The target is a putative PIN family toxin from a Candidatus Paceibacterota toxin-antitoxin system. The binding site is a mostly helical surface with a nonpolar patch bordered by polar and charged side chains.

Target sequence: MKKPLVVIDTNIFISGLIIPRGHPYKVIRLWQDARFDVVISEQLLAEIDDVLQRKKIAARYHLTADSIKKITELLLQQGKMTSPSSGKLTVRDPKDQFILDTAFSSSADFLVTGDEDLLVLANGFSLKKLQIVTPKKFIDHISTV

Starting minibinder, 63 residues: MDFTPEEQKIYDEAEKLFDKLRKEGKSNSEIIDELIKFVKKKAPPQGANVLALRIYFALMPKQ

This is the structural model for those sequences.
């Protein structure tokens, strides 16, 4: 397999779409250029919907319920849909559990996150082929291979 | 600027389309639909949804 399958933490996803600079932005541009595939799940879309509904964000970008629904539909069309969590376990925090379950059930190559709780898992557990990395480390990987 | 030269050309045309649709009273959902159709005519269909969203989020704070 030459094209990685990647789960992107919701905050990284949103930051990369909205803020036109930095490592999250570069990750989104690599996705636009088809350098990797993104896993989409119902839970991930629900988290994206929740973030976009926050008053400060919705006001700045003139988002309504209808426009947010359109945005999540476009992301679904662009990504690779996967089943809900398979019930794999590793952590107690429900938010971290959902994204890890998504990564394992989809057999993702990477989980891209800035969350320190998830990043420490890369050091202490057998994750099979899954690598949990920051946006910067992910970009470095894509650039070298 | 964060767009490539080709993306910048698409952005400049999209800005005019955006302004036209707003004057016509279109909703932001309808504007996103029209931006998608426009971007798919100008850019590779792979990634067109992402480019359209990047353009949308770049245009909205200017309001």

Every structure and binding outcome here is computed from a model, not measured. Each design modifies the running best, initially the starting minibinder, and its substitutions carry forward only if it takes over that role.

## Design 1

The substitutions are E to K at position 7 and Y to Q at position 56. Binder E7 hydrogen-bonds to target Q32, while binder Y56 touches target L63 and hydrogen-bonds to the target's Y61 backbone. In this binder, the pair sharply reduces predicted binding. No reliable pose emerges, and neither change can be singled out.

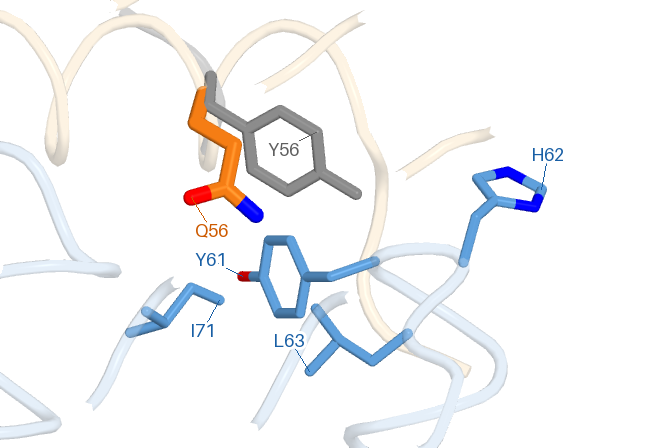
Y to Q at position 56, overlaid on the earlier pose near target Y61, H62 and L63, with the old side chain gray, the new orange and the target blue. Only one of the repeated predictions is pictured each time, with dashes for its possible hydrogen bonds; the text goes by what most predictions agree on, which may be fewer bonds.

## Design 2

Y to I at position 56 replaces that same tyrosine alone. Swapping in isoleucine is expected to make a stronger binder, the new running best. Binder I56 makes no consistent target contact, but binder E7 gains a salt bridge to target R29, and binder S29 a hydrogen bond to target D66. Removing the ring may let the binder settle differently.

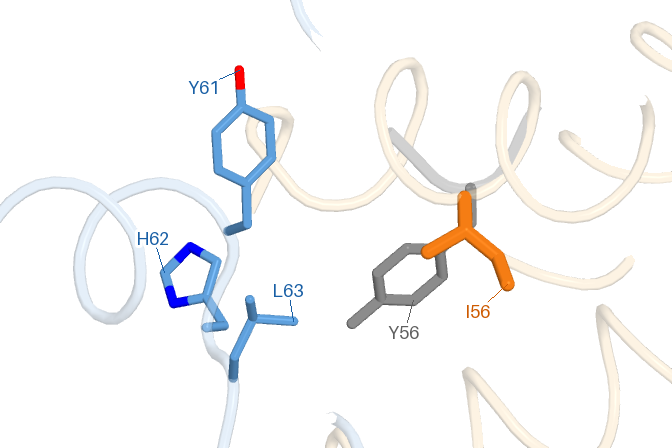
Y to I at position 56, near target Y61, H62 and L63.

## Design 3

E to Y at position 7 replaces the binder's partner for target R29 and Q32. The predicted call is little change in binding. Binder Y7 rests against target Q32 without either polar bond, suggesting that those bonds are dispensable or offset by new contacts elsewhere.

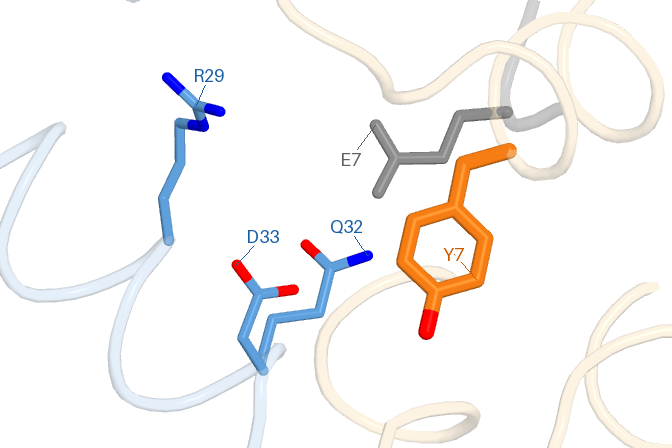
E to Y at position 7, near target R29, Q32 and D33.

## Design 4

This design combines L to F at position 53 with P to G at position 61. Binder L53 contacts target L17, I71, L74 and L75, and binder P61 touches target Y61. Following these substitutions, the modelled binding is weaker. Binder F53 loses target L74, while binder G61 trades its packing for a backbone hydrogen bond to target R60. A poorly fitting ring or a looser backbone could be responsible.

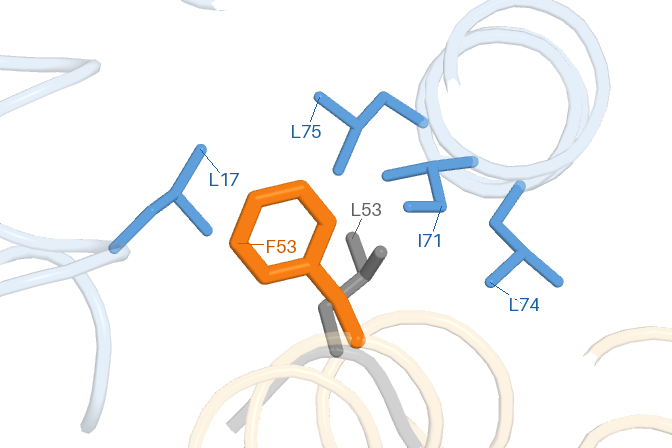
L to F at position 53, among target L17, I71, L74 and L75.

## Design 5

V to I at position 50 enlarges a side chain lying against target W31, Q32 and Q78. This variant is predicted to bind more strongly and becomes the running best. Binder I50 keeps the same partners, so its extra carbon probably fills the space better. Binder D2 also gains a salt bridge to target R29.

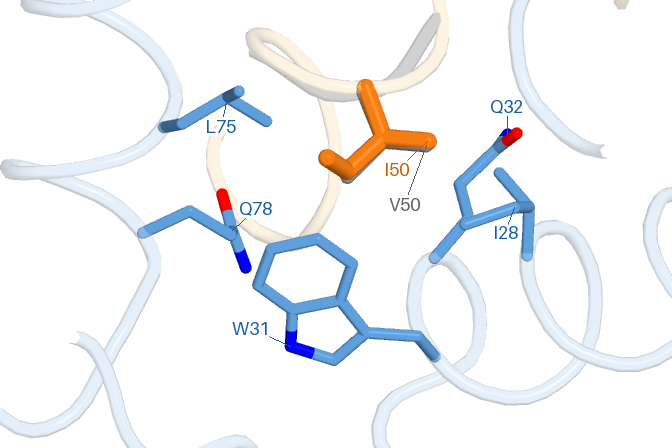
V to I at position 50, near target W31, Q32 and Q78.

## Design 6

Here N to H at position 28 accompanies I to S at position 50. Binder N28 touches target H62, and binder I50 meets target W31, Q32 and Q78. Together, the substitutions reduce predicted binding. Binder H28 keeps its partner, and binder S50 now hydrogen-bonds to target Q78. Lost nonpolar bulk is a plausible cause, though the histidine may contribute.

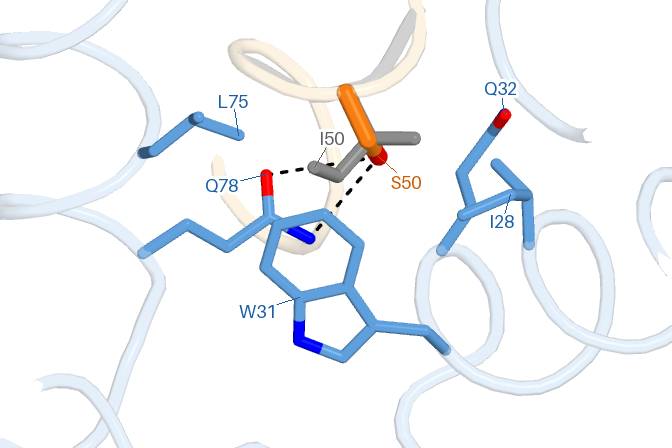
I to S at position 50, near target W31, Q32 and Q78.

## Design 7

D to S at position 33 replaces an aspartate that forms a salt bridge with target K70. Swapping in serine is expected to leave an about equally good binder. Binder S33 still touches target K70, so the charge pairing apparently adds little, as is common where water competes.

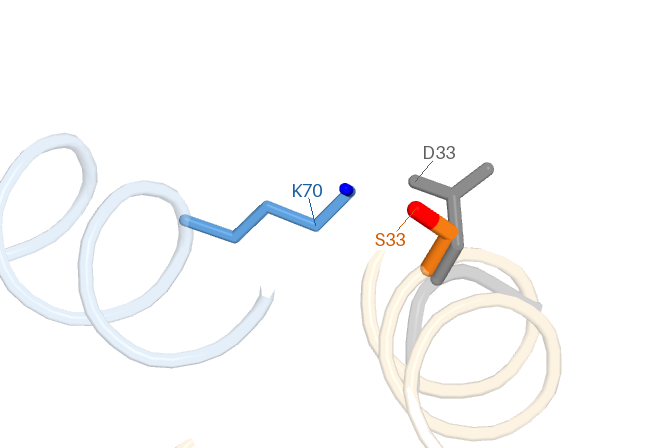
D to S at position 33, beside target K70.

## Design 8

M to P at position 1 alters the binder's tip, which rests on target P20. The prediction is essentially unchanged binding. The proline only grazes target P20, suggesting that this terminal contact matters little.

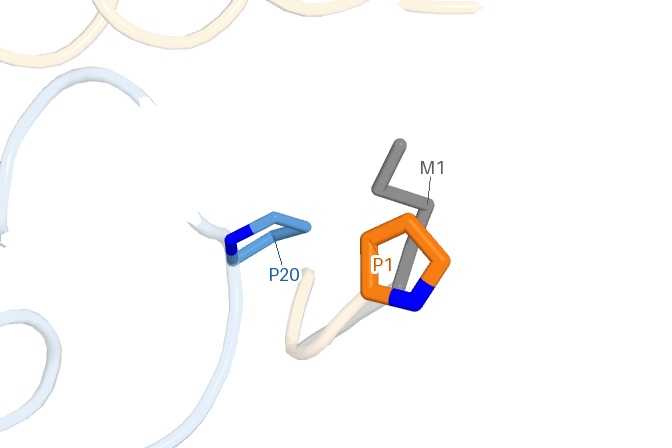
M to P at position 1, beside target P20.

## Design 9

The substitutions are Q to T at position 46 and N to D at position 49. Binder Q46 touches target A34, while binder N49 packs against target L74 and hydrogen-bonds to its backbone and to target Q77. Following both changes, predicted binding weakens. Binder T46 makes only glancing contact, and binder D49 exchanges both hydrogen bonds for one to target Q78. Aspartate lacks asparagine's donor group, which may matter, but the effects are not separated.

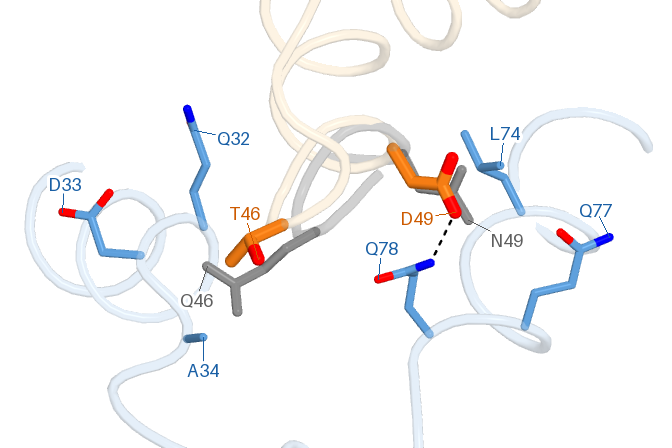
N to D at position 49 and Q to T at position 46, near target A34, L74, Q77 and Q78.

## Design 10

N to Y at position 49 changes only that partner of target L74 and Q77. In the model, this variant binds less strongly than the running best. Binder Y49 still hydrogen-bonds to target Q77 but, like aspartate, loses the bond to the target's L74 backbone. A short amide seems well suited to reaching it.

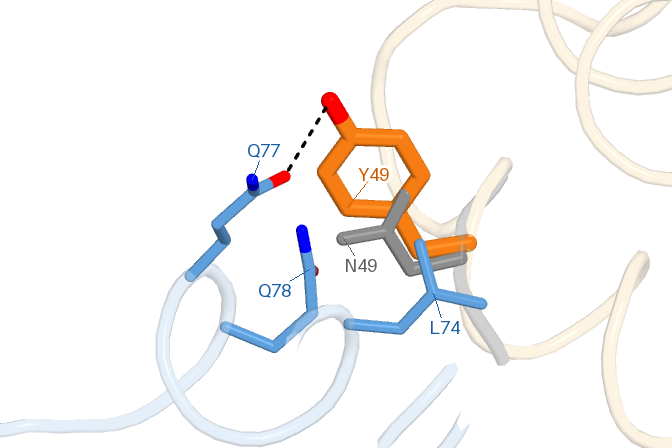
N to Y at position 49, near target L74, Q77 and Q78.

## Design 11

I to Y at position 36 changes a helix 2 residue leaning on target L74. In this binder, the substitution greatly reduces predicted binding. Binder Y36 keeps that contact and hydrogen-bonds to target Q77, but binder S29 and K40 lose their bonds to target D66 and Q77, respectively. The larger ring may displace the helix.

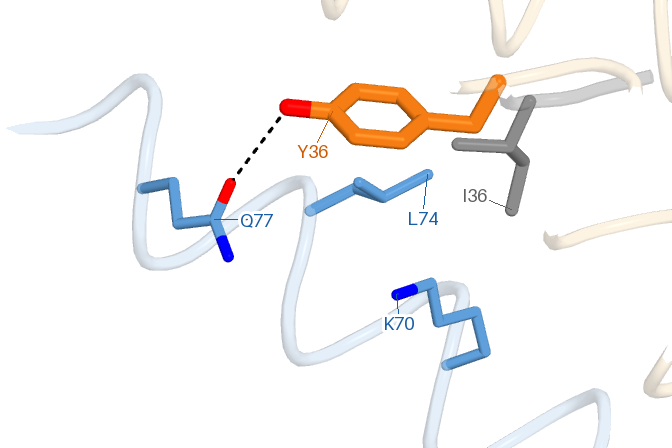
I to Y at position 36, near target K70, L74 and Q77.

## Design 12

L to H at position 51 replaces a residue that only brushes target Q32. Swapping in histidine should leave predicted binding about the same. Binder H51 sits against target Q32, and binder K40 again loses its bond to target Q77, so that loss alone seems inexpensive.

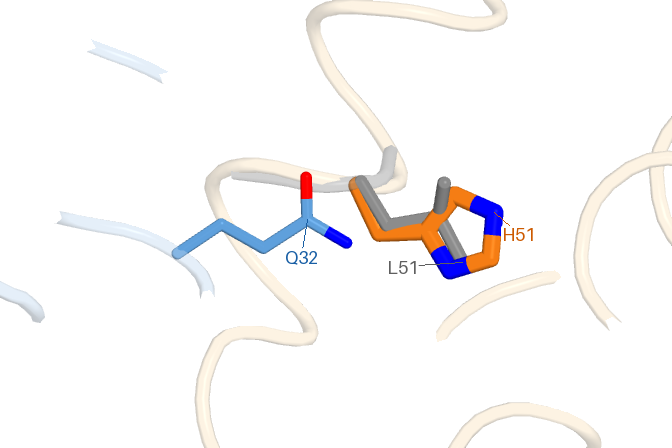
L to H at position 51, beside target Q32.

## Design 13

This design pairs I to L at position 50 with P to F at position 61. Binder I50 contacts target W31, Q32 and Q78, and binder P61 contacts target R60 and Y61. The predicted call is reduced binding. Binder L50 keeps its partners, and binder F61 touches target I18 and Y61, while binder D2 loses its salt bridge to target R29. Either change in shape might shift the binder.

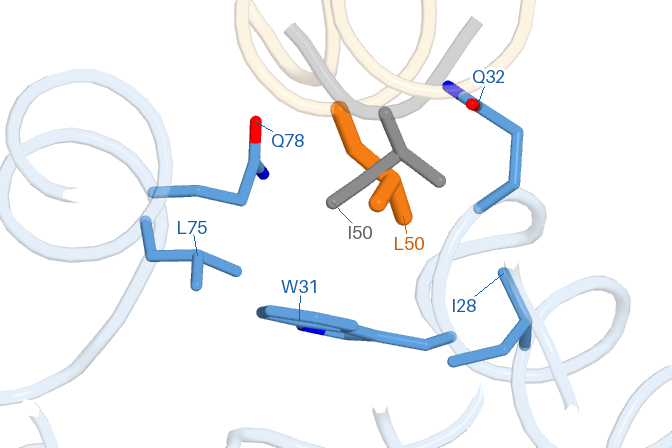
I to L at position 50, near target W31, Q32 and Q78.

## Design 14

E to H at position 7 replaces a glutamate hydrogen-bonded to target Q32. Following this substitution, the binder is predicted to bind about as strongly as before. Binder H7 preserves the bond, again suggesting that this position needs no negative charge.

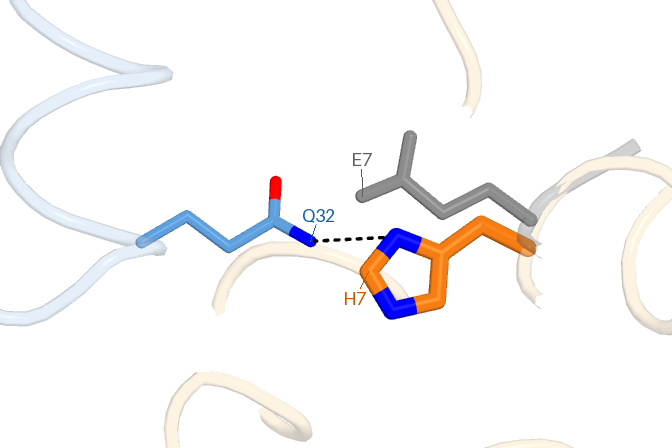
E to H at position 7, beside target Q32.

## Design 15

L to V at position 51 shortens the leucine that skims target Q32. This variant appears to match the running best in computed binding. Binder V51 packs against target Q32 and, like histidine, fits the picture of a permissive edge position.

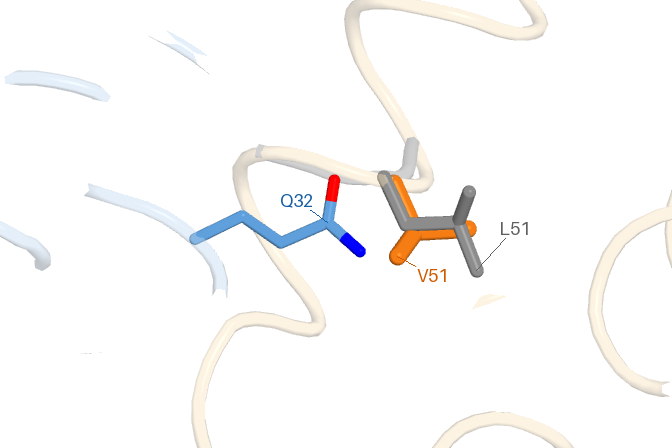
L to V at position 51, beside target Q32.

## Design 16

The substitutions are S to Y at position 29 and F to Y at position 57. Binder S29 hydrogen-bonds to target D66, and binder F57 nestles among target L17, I18, L52 and Y61. In this binder, the pair greatly lowers predicted binding. Binder Y29 trades its hydrogen bond for packing against target D66, S67 and K70, while binder Y57 loses target L52. Crowding at either position could explain the drop.

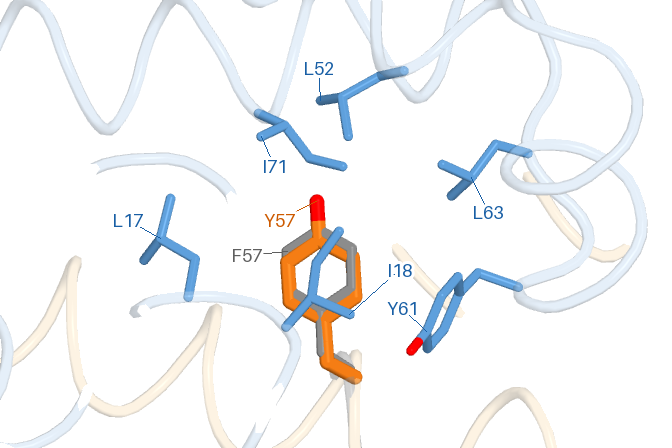
F to Y at position 57, among target L17, I18, L52 and Y61.

## Design 17

D to S at position 33 returns, alongside R to F at position 54. Binder D33 pairs with target K70. Binder R54 hydrogen-bonds to target Y25 and Q32 but lies close to the likewise positive target R29. Swapping in both is expected to give a stronger binder, the new running best. Binder S33 still touches target K70, and binder F54 packs against target L17, Y25, I28 and R29. Since the serine alone changed little, phenylalanine probably supplies the gain by removing repulsion and covering nonpolar surface.

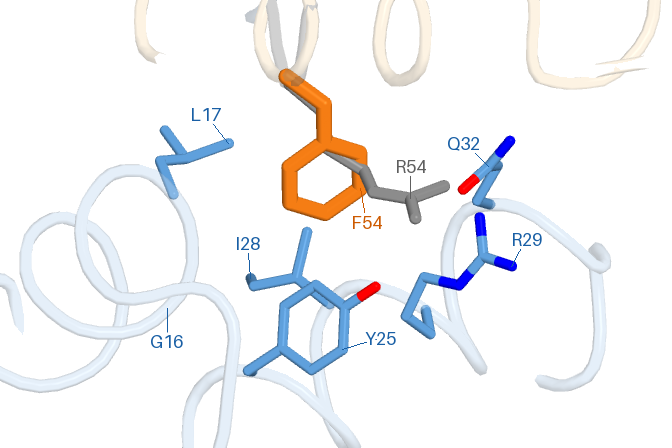
R to F at position 54, near target L17, Y25, I28 and R29.

## Design 18

F to Y at position 57, now alone, adds a hydroxyl to the ring contacting target L17, I18, L52 and Y61. The prediction is far weaker binding. No dependable pose remains to inspect, but this largely nonpolar pocket probably cannot accommodate the hydroxyl, which would also fit design 16.

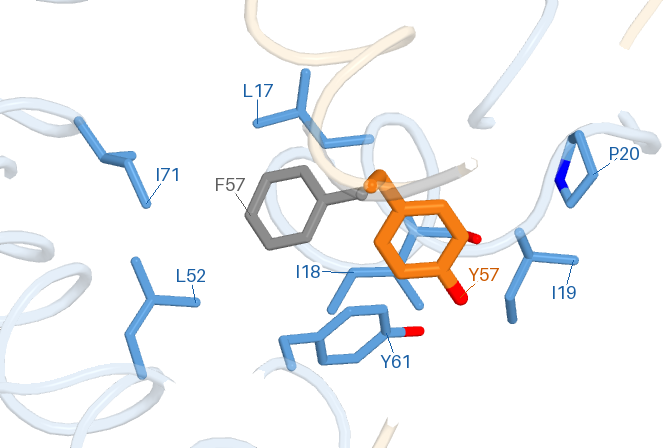
F to Y at position 57, overlaid on the earlier pose among target L17, I18, L52 and Y61.

## What the predictions favor

The overall best is design 17, predicted to bind far better than the start, with a confidently modelled interface. It carries Y to I at position 56, V to I at position 50, D to S at position 33 and R to F at position 54.

Final sequence: MDFTPEEQKIYDEAEKLFDKLRKEGKSNSEIISELIKFVKKKAPPQGANILALFIIFALMPKQ

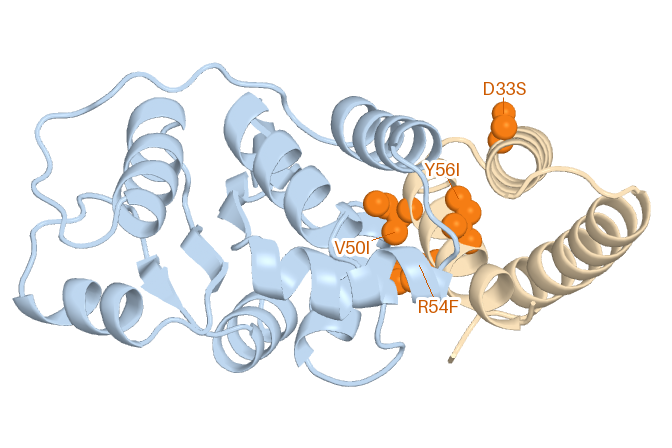
The whole final complex, with the target pale blue, the binder pale orange and the side chains that differ from the start as orange spheres.

The predictions favor a nonpolar face on the binder's third helix: I50 against target W31, F54 against target Y25 and I28, and F57 in the pocket by target L17 and I18. Binder L53 completes this face, although it was never varied alone. Beside it, the favored binder residues are a compact I36 on target L74, N49 bonding to the target's L74 backbone, and isoleucine rather than tyrosine at 56. Binder positions 1, 7, 33 and 51 tolerate the single substitutions tried.

The modelled outcomes argue against tyrosine at binder positions 36, 49 and 57, and probably against a positive charge at 54, next to target R29. Overall, close nonpolar fit appears to matter more here than extra polar bonds at the rim.